Researcher: The target is small ribosomal subunit protein uS11 from Cereibacter sphaeroides, and the binder is an antibody Fv.

Target sequence: MARDKTRMKRKERKNIAAGVAHVNSSFNNTKILISDVQGNAISWSSAGTMGFKGSRKSTPYAAQMAAEDAAKKAQDHGMKTIEVEVQGPGSGRESALRALAAAGLNITSIRDVTPMAHNGCRPPKRRRV

Starting design: VH: QVQLQESGPGLVKPSETLSLTCTVSGFSVSGNALHWVRQAPGKGLEWLGVIITKDLAQYNTPFTSRLTISVDTSKNQFSLKLSSVTAADTAVYYCARTRHFVFDHWGQGTLVTVSS VL: EIVLTQSPDFQSVTPKEKVTITCRASQSVSNALHWYQQKPDQSPKLLIKHASTLQSGIPSRFSGSGSGTDFTLTINSLEAEDAATYYCQQNNNYPWTFGQGTKLEIK

Predicted starting complex, target first:
């Protein structure tokens, strides 16, 4: 049966009430990805996409701005409830958590999912100069 | 093995502060959402609040002026202080943890009686 | 605040019968509704999460259904050990709330 082109609708907002916020806080940046419970991306932001550069990307304020932006985008899709997975050693993870809560998302649980380093050994990058 | 255990005085006088501690083992109080829930004798469960980080807690509306939940990472404990108690605060108090959106572990509960 | 109203408050039930417990939310909680069992002098125990997902280790005679405002817990062949109080709980919004409970007894 041929699809009726008049039924091609404007893009619908997903009504996704629950999801997972993935907070990756590195020494240089804080990235926020908000997904549904199946892992499909709903929104994302980072200190870089909010316009912070250099050392300012690693600040608590930059993390706050990135978390606020990601939260607002997820709330536009109806999100109310999140579990938070935090990863990495950066200083912005507490600020990101506070910003997610301050935006009105109901944080139900948190987990530190930082990968275990296996002795932290990597071959040195070869310099090409 | 994950365990939570409530401790504190079983009897508190009216107008005083109820103070309880939950000692946890098998996980750190850091990086977990930790709750207090109470149950008056013969009554239902009442959520009191959650602490998510040392600086981020949420409280049930009737308790916002009287309740403080805090963490002590050095002892791996979190605590409840409820000020200005009355007989209506007599209950079994549970500490609990959430993972994956649900309470996955509860303490055994401790009865606190508010009486002269 | 979201009020959860369970029905019935109390039910005396013959073993092997089907039991249905309802939970109605004062506003939509989507699927953020969970069911707990509490036996006398015990901590609550999770049965059903996200309205309909059976928790690992819970017998298959328990099931949950519903979305939005109307939810049901079903026990499809009551056993003596199912005598307990059952609570629905929502965490779609702060504050988190429980239903008033449904006490099941064996006739």
């Amino acid at each position: 049966m041929a699809r009726d082109k008049t039924r091609m609708k404007r893009k619908e907002r997903k009504n996704i009430a629950a999801g997972v916020a993935h907070v990756n806080s590195s020494f240089n940046n804080t990235k926020i990805l908000i997904s549904d419970v199946q892992g499909n991306a709903i929104s994302w932001s980072s200190a870089g996409t909010m316009g912070f550069k250099g050392s300012r990307k690693s600040t608590p304020y930059a993390a706050q701005m990135a978390a606020e932006d990601a939260a607002k985008k997820a709330q536009d899709h109806g999100m109310k409830t999140i579990e938070v997975e935090v990863q990495g050693p950066g200083s912005g993870r507490e600020s990101a958590l506070r910003a997610l809560a301050a935006a009105g998302l109901n944080i139900t649980s948190i987990r530190d999912v930082t990968p275990m380093a296996h002795n932290g050994c990597r071959p040195p990058k070869r310099r090409r100069v | 093995q994950v365990q939570l255990q409530e401790s504190g005085p079983g009897l508190v006088k009216p107008s005083e502060t109820l103070s309880l501690t939950c000692t946890v083992s098998g996980f750190s109080v850091s990086g977990n959402a930790l709750h207090w829930v109470r149950q008056a004798p013969g009554k239902g469960l009442e959520w009191l609040g959650v602490i998510i980080t040392k600086d981020l807690a949420q409280y049930n509306t009737p308790f916002t002026s009287r309740l403080t939940i805090s963490v002590d990472t050095s002892k791996n404990q979190f605590s409840l202080k409820l000020s200005s108690v009355t007989a209506a605060d007599t209950a079994v108090y549970y500490c609990a943890r959430t993972r994956h959106f649900v309470f996955d572990h509860w303490g055994q509960g401790t009865l606190v009686t508010v009486s002269s | 605040e979201i009020v959860l109203t369970q029905s019935p408050d109390f039910q005396s039930v013959t073993p092997k019968e089907k039991v249905t417990i309802t939970c109605r939310a004062s506003q939509s909680v989507s699927n953020a509704l969970h069911w707990y069992q509490q036996k006398p002098d015990q901590s609550p125990k999770l049965l059903i999460k996200h309205a309909s997902t059976l928790q690992s280790g819970i017998p298959s005679r328990f099931s949950g259904s519903g979305s939005g405002t109307d939810f049901t817990l079903t026990i499809n062949s009551l056993e003596a050990e199912d005598a307990a109080t059952y609570y629905c709980q929502q965490n779609n919004n702060y504050p988190w709330t429980f239903g008033q409970g449904t006490k099941l007894e064996i006739k």

Where is the site?

Modeller: It covers strands at Ala18 to Val20, Thr81 to Glu85 and Ser109 to Asp112, plus loop residues including Val37 and Asn106 to Thr108. Target residues have no prefix, while H: and L: mark the antibody's heavy and light chains, each numbered sequentially. All structures and outcomes here come from computation, with no affinity measured.

Researcher: What happens with H:His35Thr/L:Asn93Gln?

Modeller: Computed binding goes down sharply against the reference, meaning the best design so far, here the starting one. H:His35 only grazes Thr108, as L:Asn93 does Lys80 and Asn106. The candidate has no reliable pose, and those faint contacts explain neither the loss nor which swap causes it.

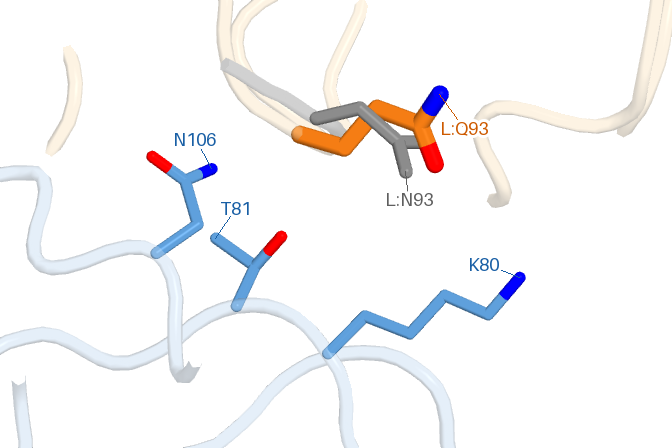
L:Asn93Gln is shown with Lys80, Thr81 and Asn106, the old side chain in gray, the new in orange and target residues in blue. Throughout, dashed lines are the polar contacts of just the one model drawn; the text goes by what most predictions agree on, which may be fewer bonds.

Researcher: And L:Asn92Gln?

Modeller: The modelled interaction gets weaker. L:Asn92 hydrogen-bonds to Thr81 through its backbone. Glutamine carries the same amide one carbon farther out, but the complex cannot be placed with confidence, so the cause is unclear.

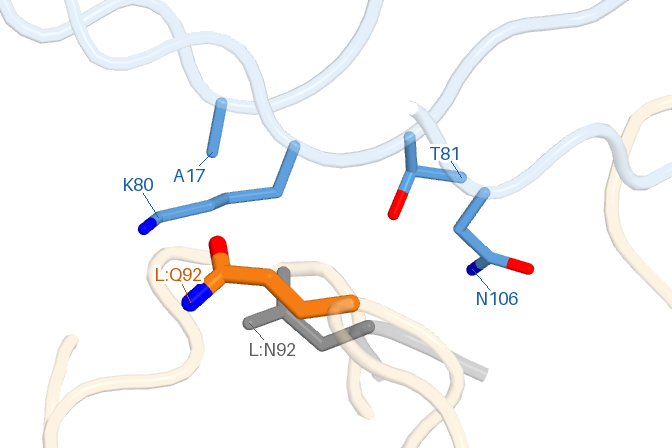
L:Asn92Gln is shown with the target's Ala17, Lys80, Thr81 and Asn106.

Researcher: What does H:Phe101Tyr do?

Modeller: It is computed to be unfavorable. The phenylalanine rests against Val37, Thr81, Ile82, Glu83 and Thr108. Tyrosine yields no dependable pose; perhaps its hydroxyl lacks room or a polar partner there.

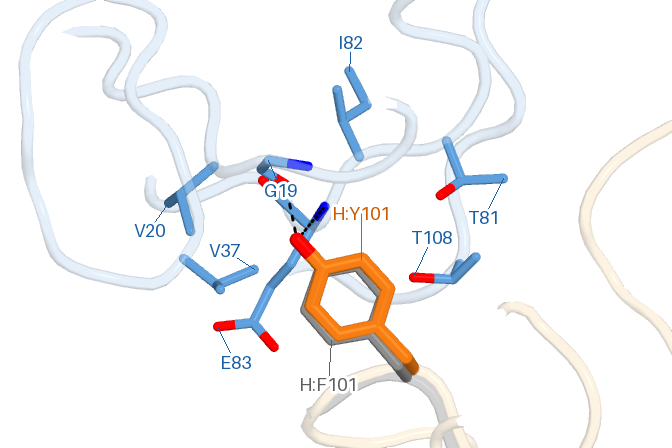
H:Phe101Tyr appears among target residues including Val37, Thr81, Ile82 and Glu83.

Researcher: How about H:Thr98Asn, also in CDR-H3?

Modeller: Computed binding goes up, and this becomes the reference. Threonine hydrogen-bonds to the Thr108 backbone, whereas asparagine only brushes Thr108 and Ser109. H:His35 now bonds to that backbone and H:Phe101 reaches Gly19, though L:Asn91 and L:Trp96 lose hydrogen bonds to Asn106. The benefit may come from neighbors resettling.

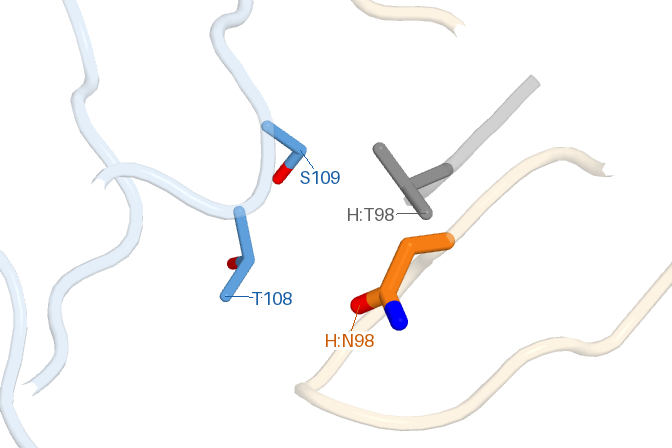
H:Thr98Asn is drawn beside the target's Thr108 and Ser109.

Researcher: What about H:Thr53Ser/L:Ser30Gly?

Modeller: Computed binding is essentially unchanged, so the reference stays. Serine keeps the hydroxyl of H:Thr53 and its hydrogen bond to Glu94, and neither residue at L:30 holds a steady contact. H:Asp55 gains a salt bridge and a backbone hydrogen bond with Arg98, without net benefit.

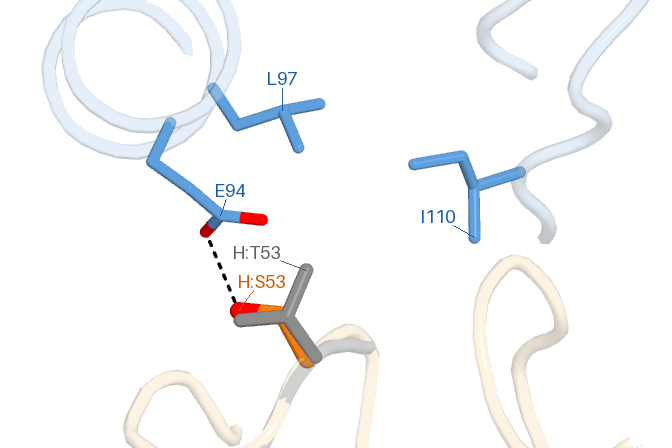
H:Thr53Ser is shown with the target's Glu94, Leu97 and Ile110.

Researcher: And L:Asn92Leu?

Modeller: The modelled interaction gets slightly stronger, and the swap is kept. In the reference, this CDR-L3 asparagine only skims the target. Leucine lies against Ala17 and Lys80, and its backbone hydrogen-bonds to Thr81 and Asn106. A nonpolar side chain plausibly suits alanine's methyl group and lysine's hydrocarbon stem.

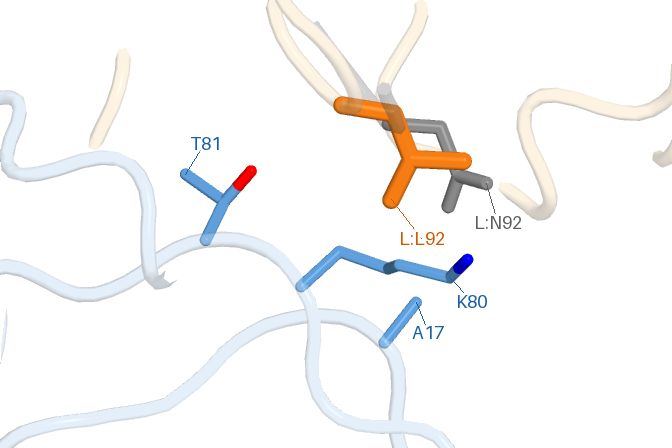
L:Asn92Leu appears with the target's Ala17, Lys80 and Thr81.

Researcher: What follows from H:His100Arg?

Modeller: This candidate is expected to be a weaker binder. Histidine hydrogen-bonds to Glu83 through both backbone and side chain. Arginine keeps the backbone bond and forms a salt bridge with Glu85, but approaches the positive Arg111. Despite gains elsewhere, H:Leu56 leaves Leu97 and Arg98, and L:Asn91 loses its bond to Thr81. Repulsion and these losses may outweigh the bridge.

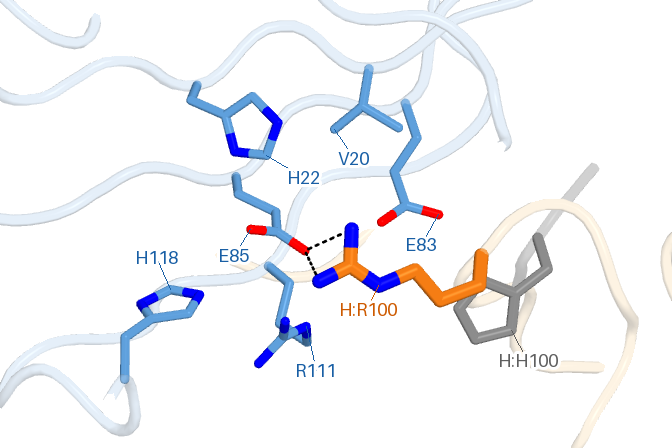
H:His100Arg is shown with target residues including Glu83, Glu85 and Arg111.

Researcher: What about L:Asn91Thr?

Modeller: It is computed to be about neutral and is not kept. The asparagine's backbone bond to Thr81 disappears, and threonine makes no lasting contact. The pose shifts, moving H:Ile52 from Ile107 onto Thr108 and Ser109 and breaking the H:His35 bond to Thr108. Gains and losses seem to cancel.

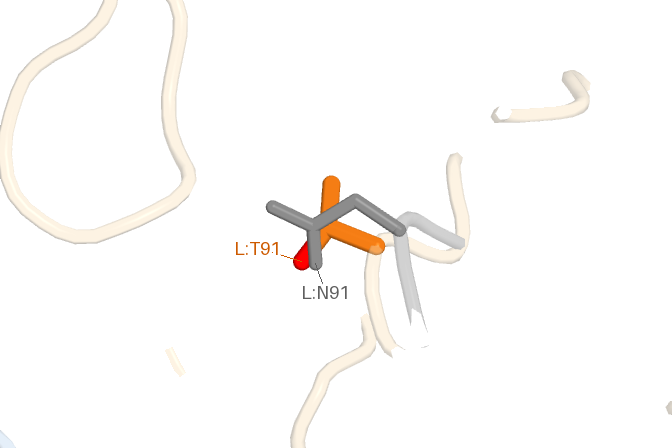
L:Asn91Thr is shown with the old binder laid onto the new pose and no target residue near enough to draw.

Researcher: And L:Tyr94Phe?

Modeller: Computed binding goes up a little, so this joins the reference. Both rings sit against Asn106. The hydroxyl appears dispensable, but the contacts do not explain the gain.

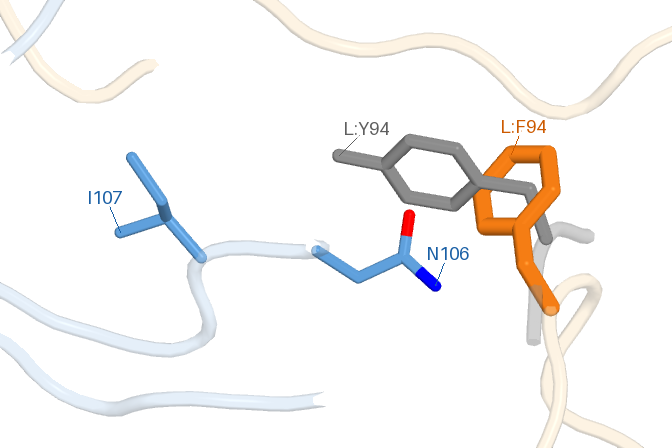
L:Tyr94Phe is drawn beside the target's Asn106 and Ile107.

Researcher: How does H:Asp55Trp/H:His100Arg fare?

Modeller: The modelled interaction holds about level, and neither swap is kept. Aspartate hardly reaches Arg98, while tryptophan hydrogen-bonds to Glu94 and covers Leu97, Arg98, Ala101 and Ile110. H:Arg100 again trades the side-chain bond to Glu83 for a Glu85 salt bridge near Arg111. The pose shifts and H:Phe101 loses Thr81, so the added packing may be offset elsewhere.

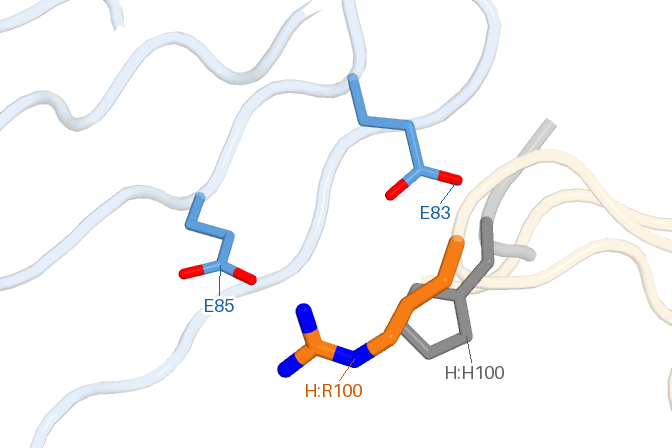
H:His100Arg appears with the target's Glu83 and Glu85.

Researcher: What does L:Leu92Val do?

Modeller: Computed binding hardly moves, and leucine stays. Both residues touch Ala17 and keep the backbone bond to Thr81, suggesting that a smaller nonpolar side chain can do the same job.

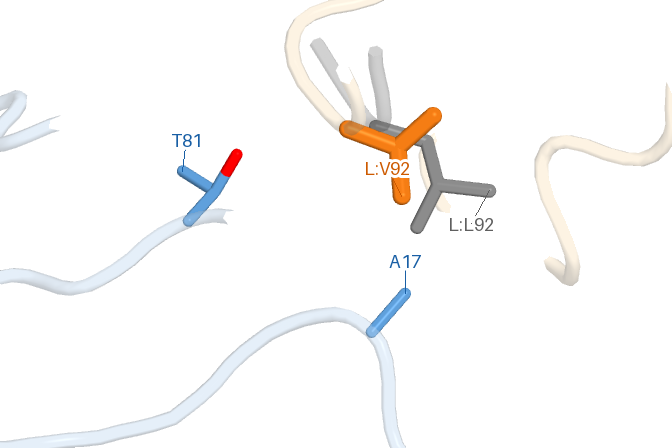
L:Leu92Val is shown beside the target's Ala17 and Thr81.

Researcher: And H:His100Arg/L:Asn91Thr?

Modeller: This candidate is expected to be a stronger binder and becomes the reference. In a shifted pose, H:Arg100 lies against Val20 and keeps only the backbone bond to Glu83, with no close approach to Arg111. L:Thr91 gives up the bond to Thr81 and merely grazes it. H:Asn98 now hydrogen-bonds to Glu83, and H:Ile52 moves onto Thr108 and Ser109.

Neither swap helps alone, although those comparisons precede L:Tyr94Phe. One inference is that the threonine permits a pose in which arginine fits better.

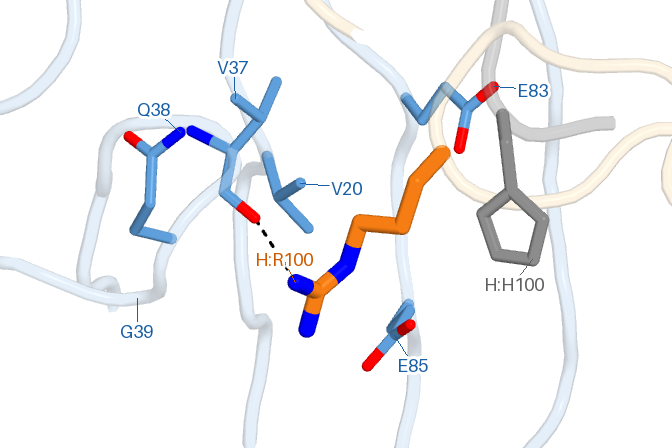
H:His100Arg is drawn with target residues including Val20, Val37 and Glu83.

Researcher: What about H:Ile52Ser/H:Arg99Asp?

Modeller: Together they are computed to be unfavorable. Serine adds a hydrogen bond to the Ile110 backbone but loses isoleucine's contact with Thr108. Aspartate turns a like-charge contact with Arg111 into a salt bridge, yet sits near the negative Glu85. Lost packing or the new repulsion could be responsible.

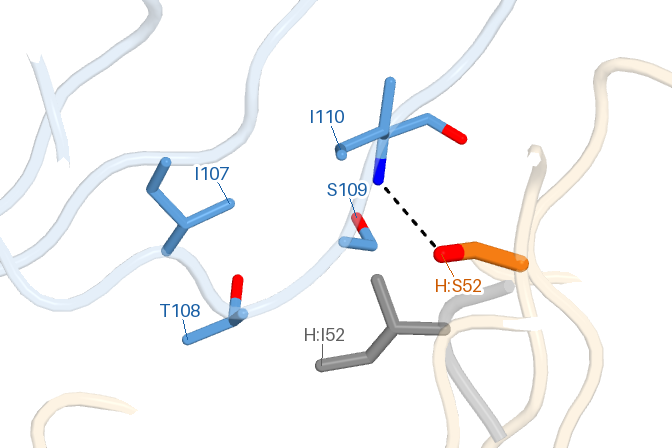
H:Ile52Ser is shown along the target's Ile107 to Ile110.

Researcher: And H:Phe101Arg?

Modeller: The modelled interaction gets much weaker. Phenylalanine nestles among Ala18, Gly19, Val37, Thr81, Ile82 and Glu83, with a backbone bond to Glu83. No trustworthy pose emerges for arginine, whose charge probably suits this largely nonpolar patch poorly.

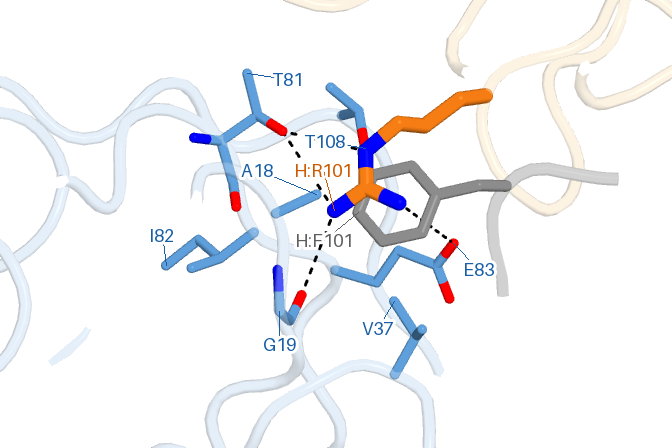
H:Phe101Arg appears among target residues including Ala18, Val37, Ile82 and Glu83.

Researcher: What happens with H:Ile52Lys?

Modeller: Computed binding goes down. Isoleucine spans Thr108, Ser109 and Ile110. Lysine gains hydrogen bonds to the Ile107 and Ile110 backbones but packs only against Thr108, which L:Trp96 no longer touches. Branched, nonpolar bulk seems worth more here than extra hydrogen bonds.

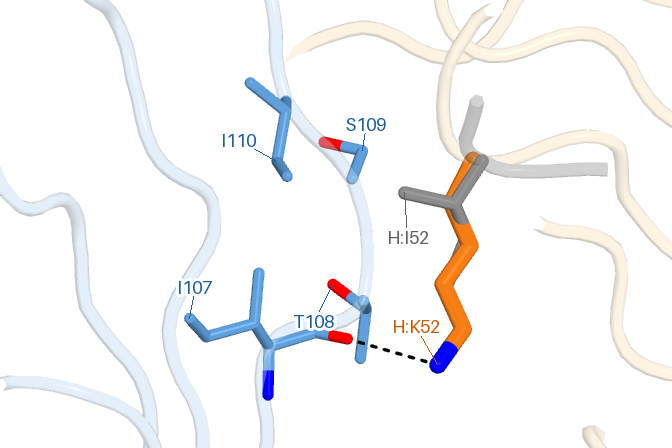
H:Ile52Lys is drawn along the target's Ile107 to Ile110.

Researcher: How about H:Thr53Leu/H:Arg100Trp?

Modeller: A far weaker binder is expected. Where threonine just brushes Ile110, leucine meets Glu94, Leu97 and Arg98. Tryptophan keeps arginine's contacts and adds Val37 and the tail from Arg126 to Val129. However, the pose shifts, H:Ile52 leaves Thr108 and Ser109, and H:Asn98 loses Glu83. That may explain the drop, though neither swap can be singled out.

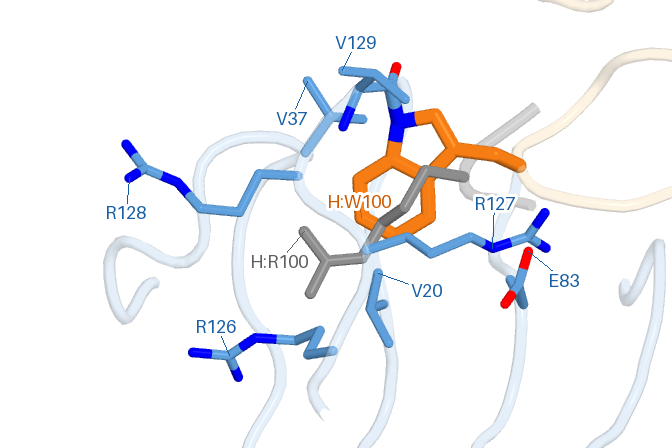
H:Arg100Trp is shown with the target's Val20, Val37, Glu83 and Arg126 to Val129.

Researcher: And L:Ser30Asn?

Modeller: Computed binding stays about the same, so the reference stands. Serine lightly touches Asn15 and Ala17, while asparagine hydrogen-bonds to both backbones and rests on Ala17. L:Leu92 loses its bond to Thr81, possibly cancelling the gain.

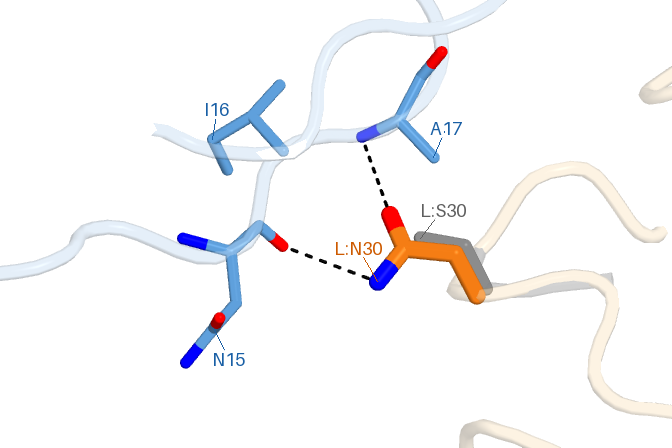
L:Ser30Asn appears beside the target's Asn15, Ile16 and Ala17.

Researcher: Which design is best overall?

Modeller: The one carrying H:Thr98Asn/H:His100Arg/L:Asn91Thr/L:Asn92Leu/L:Tyr94Phe. It is expected to be a much stronger binder than the start, and its interface is predicted with confidence.

Final design: VH: QVQLQESGPGLVKPSETLSLTCTVSGFSVSGNALHWVRQAPGKGLEWLGVIITKDLAQYNTPFTSRLTISVDTSKNQFSLKLSSVTAADTAVYYCARNRRFVFDHWGQGTLVTVSS VL: EIVLTQSPDFQSVTPKEKVTITCRASQSVSNALHWYQQKPDQSPKLLIKHASTLQSGIPSRFSGSGSGTDFTLTINSLEAEDAATYYCQQTLNFPWTFGQGTKLEIK

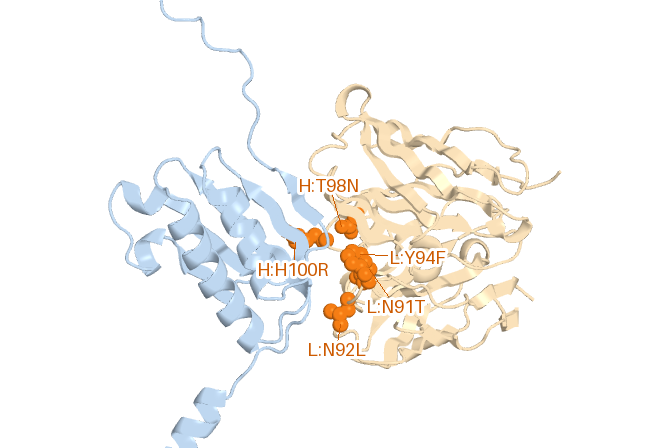
The whole final complex shows the target in pale blue, the binder in pale orange and side chains that differ from the start as orange spheres.

Researcher: What does this target want from a binder?

Modeller: The predictions favor phenylalanine at H:101 against the Val37 and Ile82 patch, and isoleucine at H:52 along Thr108 to Ile110. They favor hydrogen bonds to Glu83 from H:Asn98 and the CDR-H3 backbone, with arginine at H:100 when paired with threonine at L:91. Smaller preferences are leucine or valine at L:92 beside Ala17, and phenylalanine at L:94.

They disfavor tyrosine or arginine at H:101, lysine at H:52 and glutamine at L:92. Charges near Glu85 and Arg111 need care, since attracting one can mean repelling the other. Added bulk or hydrogen bonds are best judged by the packing they displace as well as the contacts they make.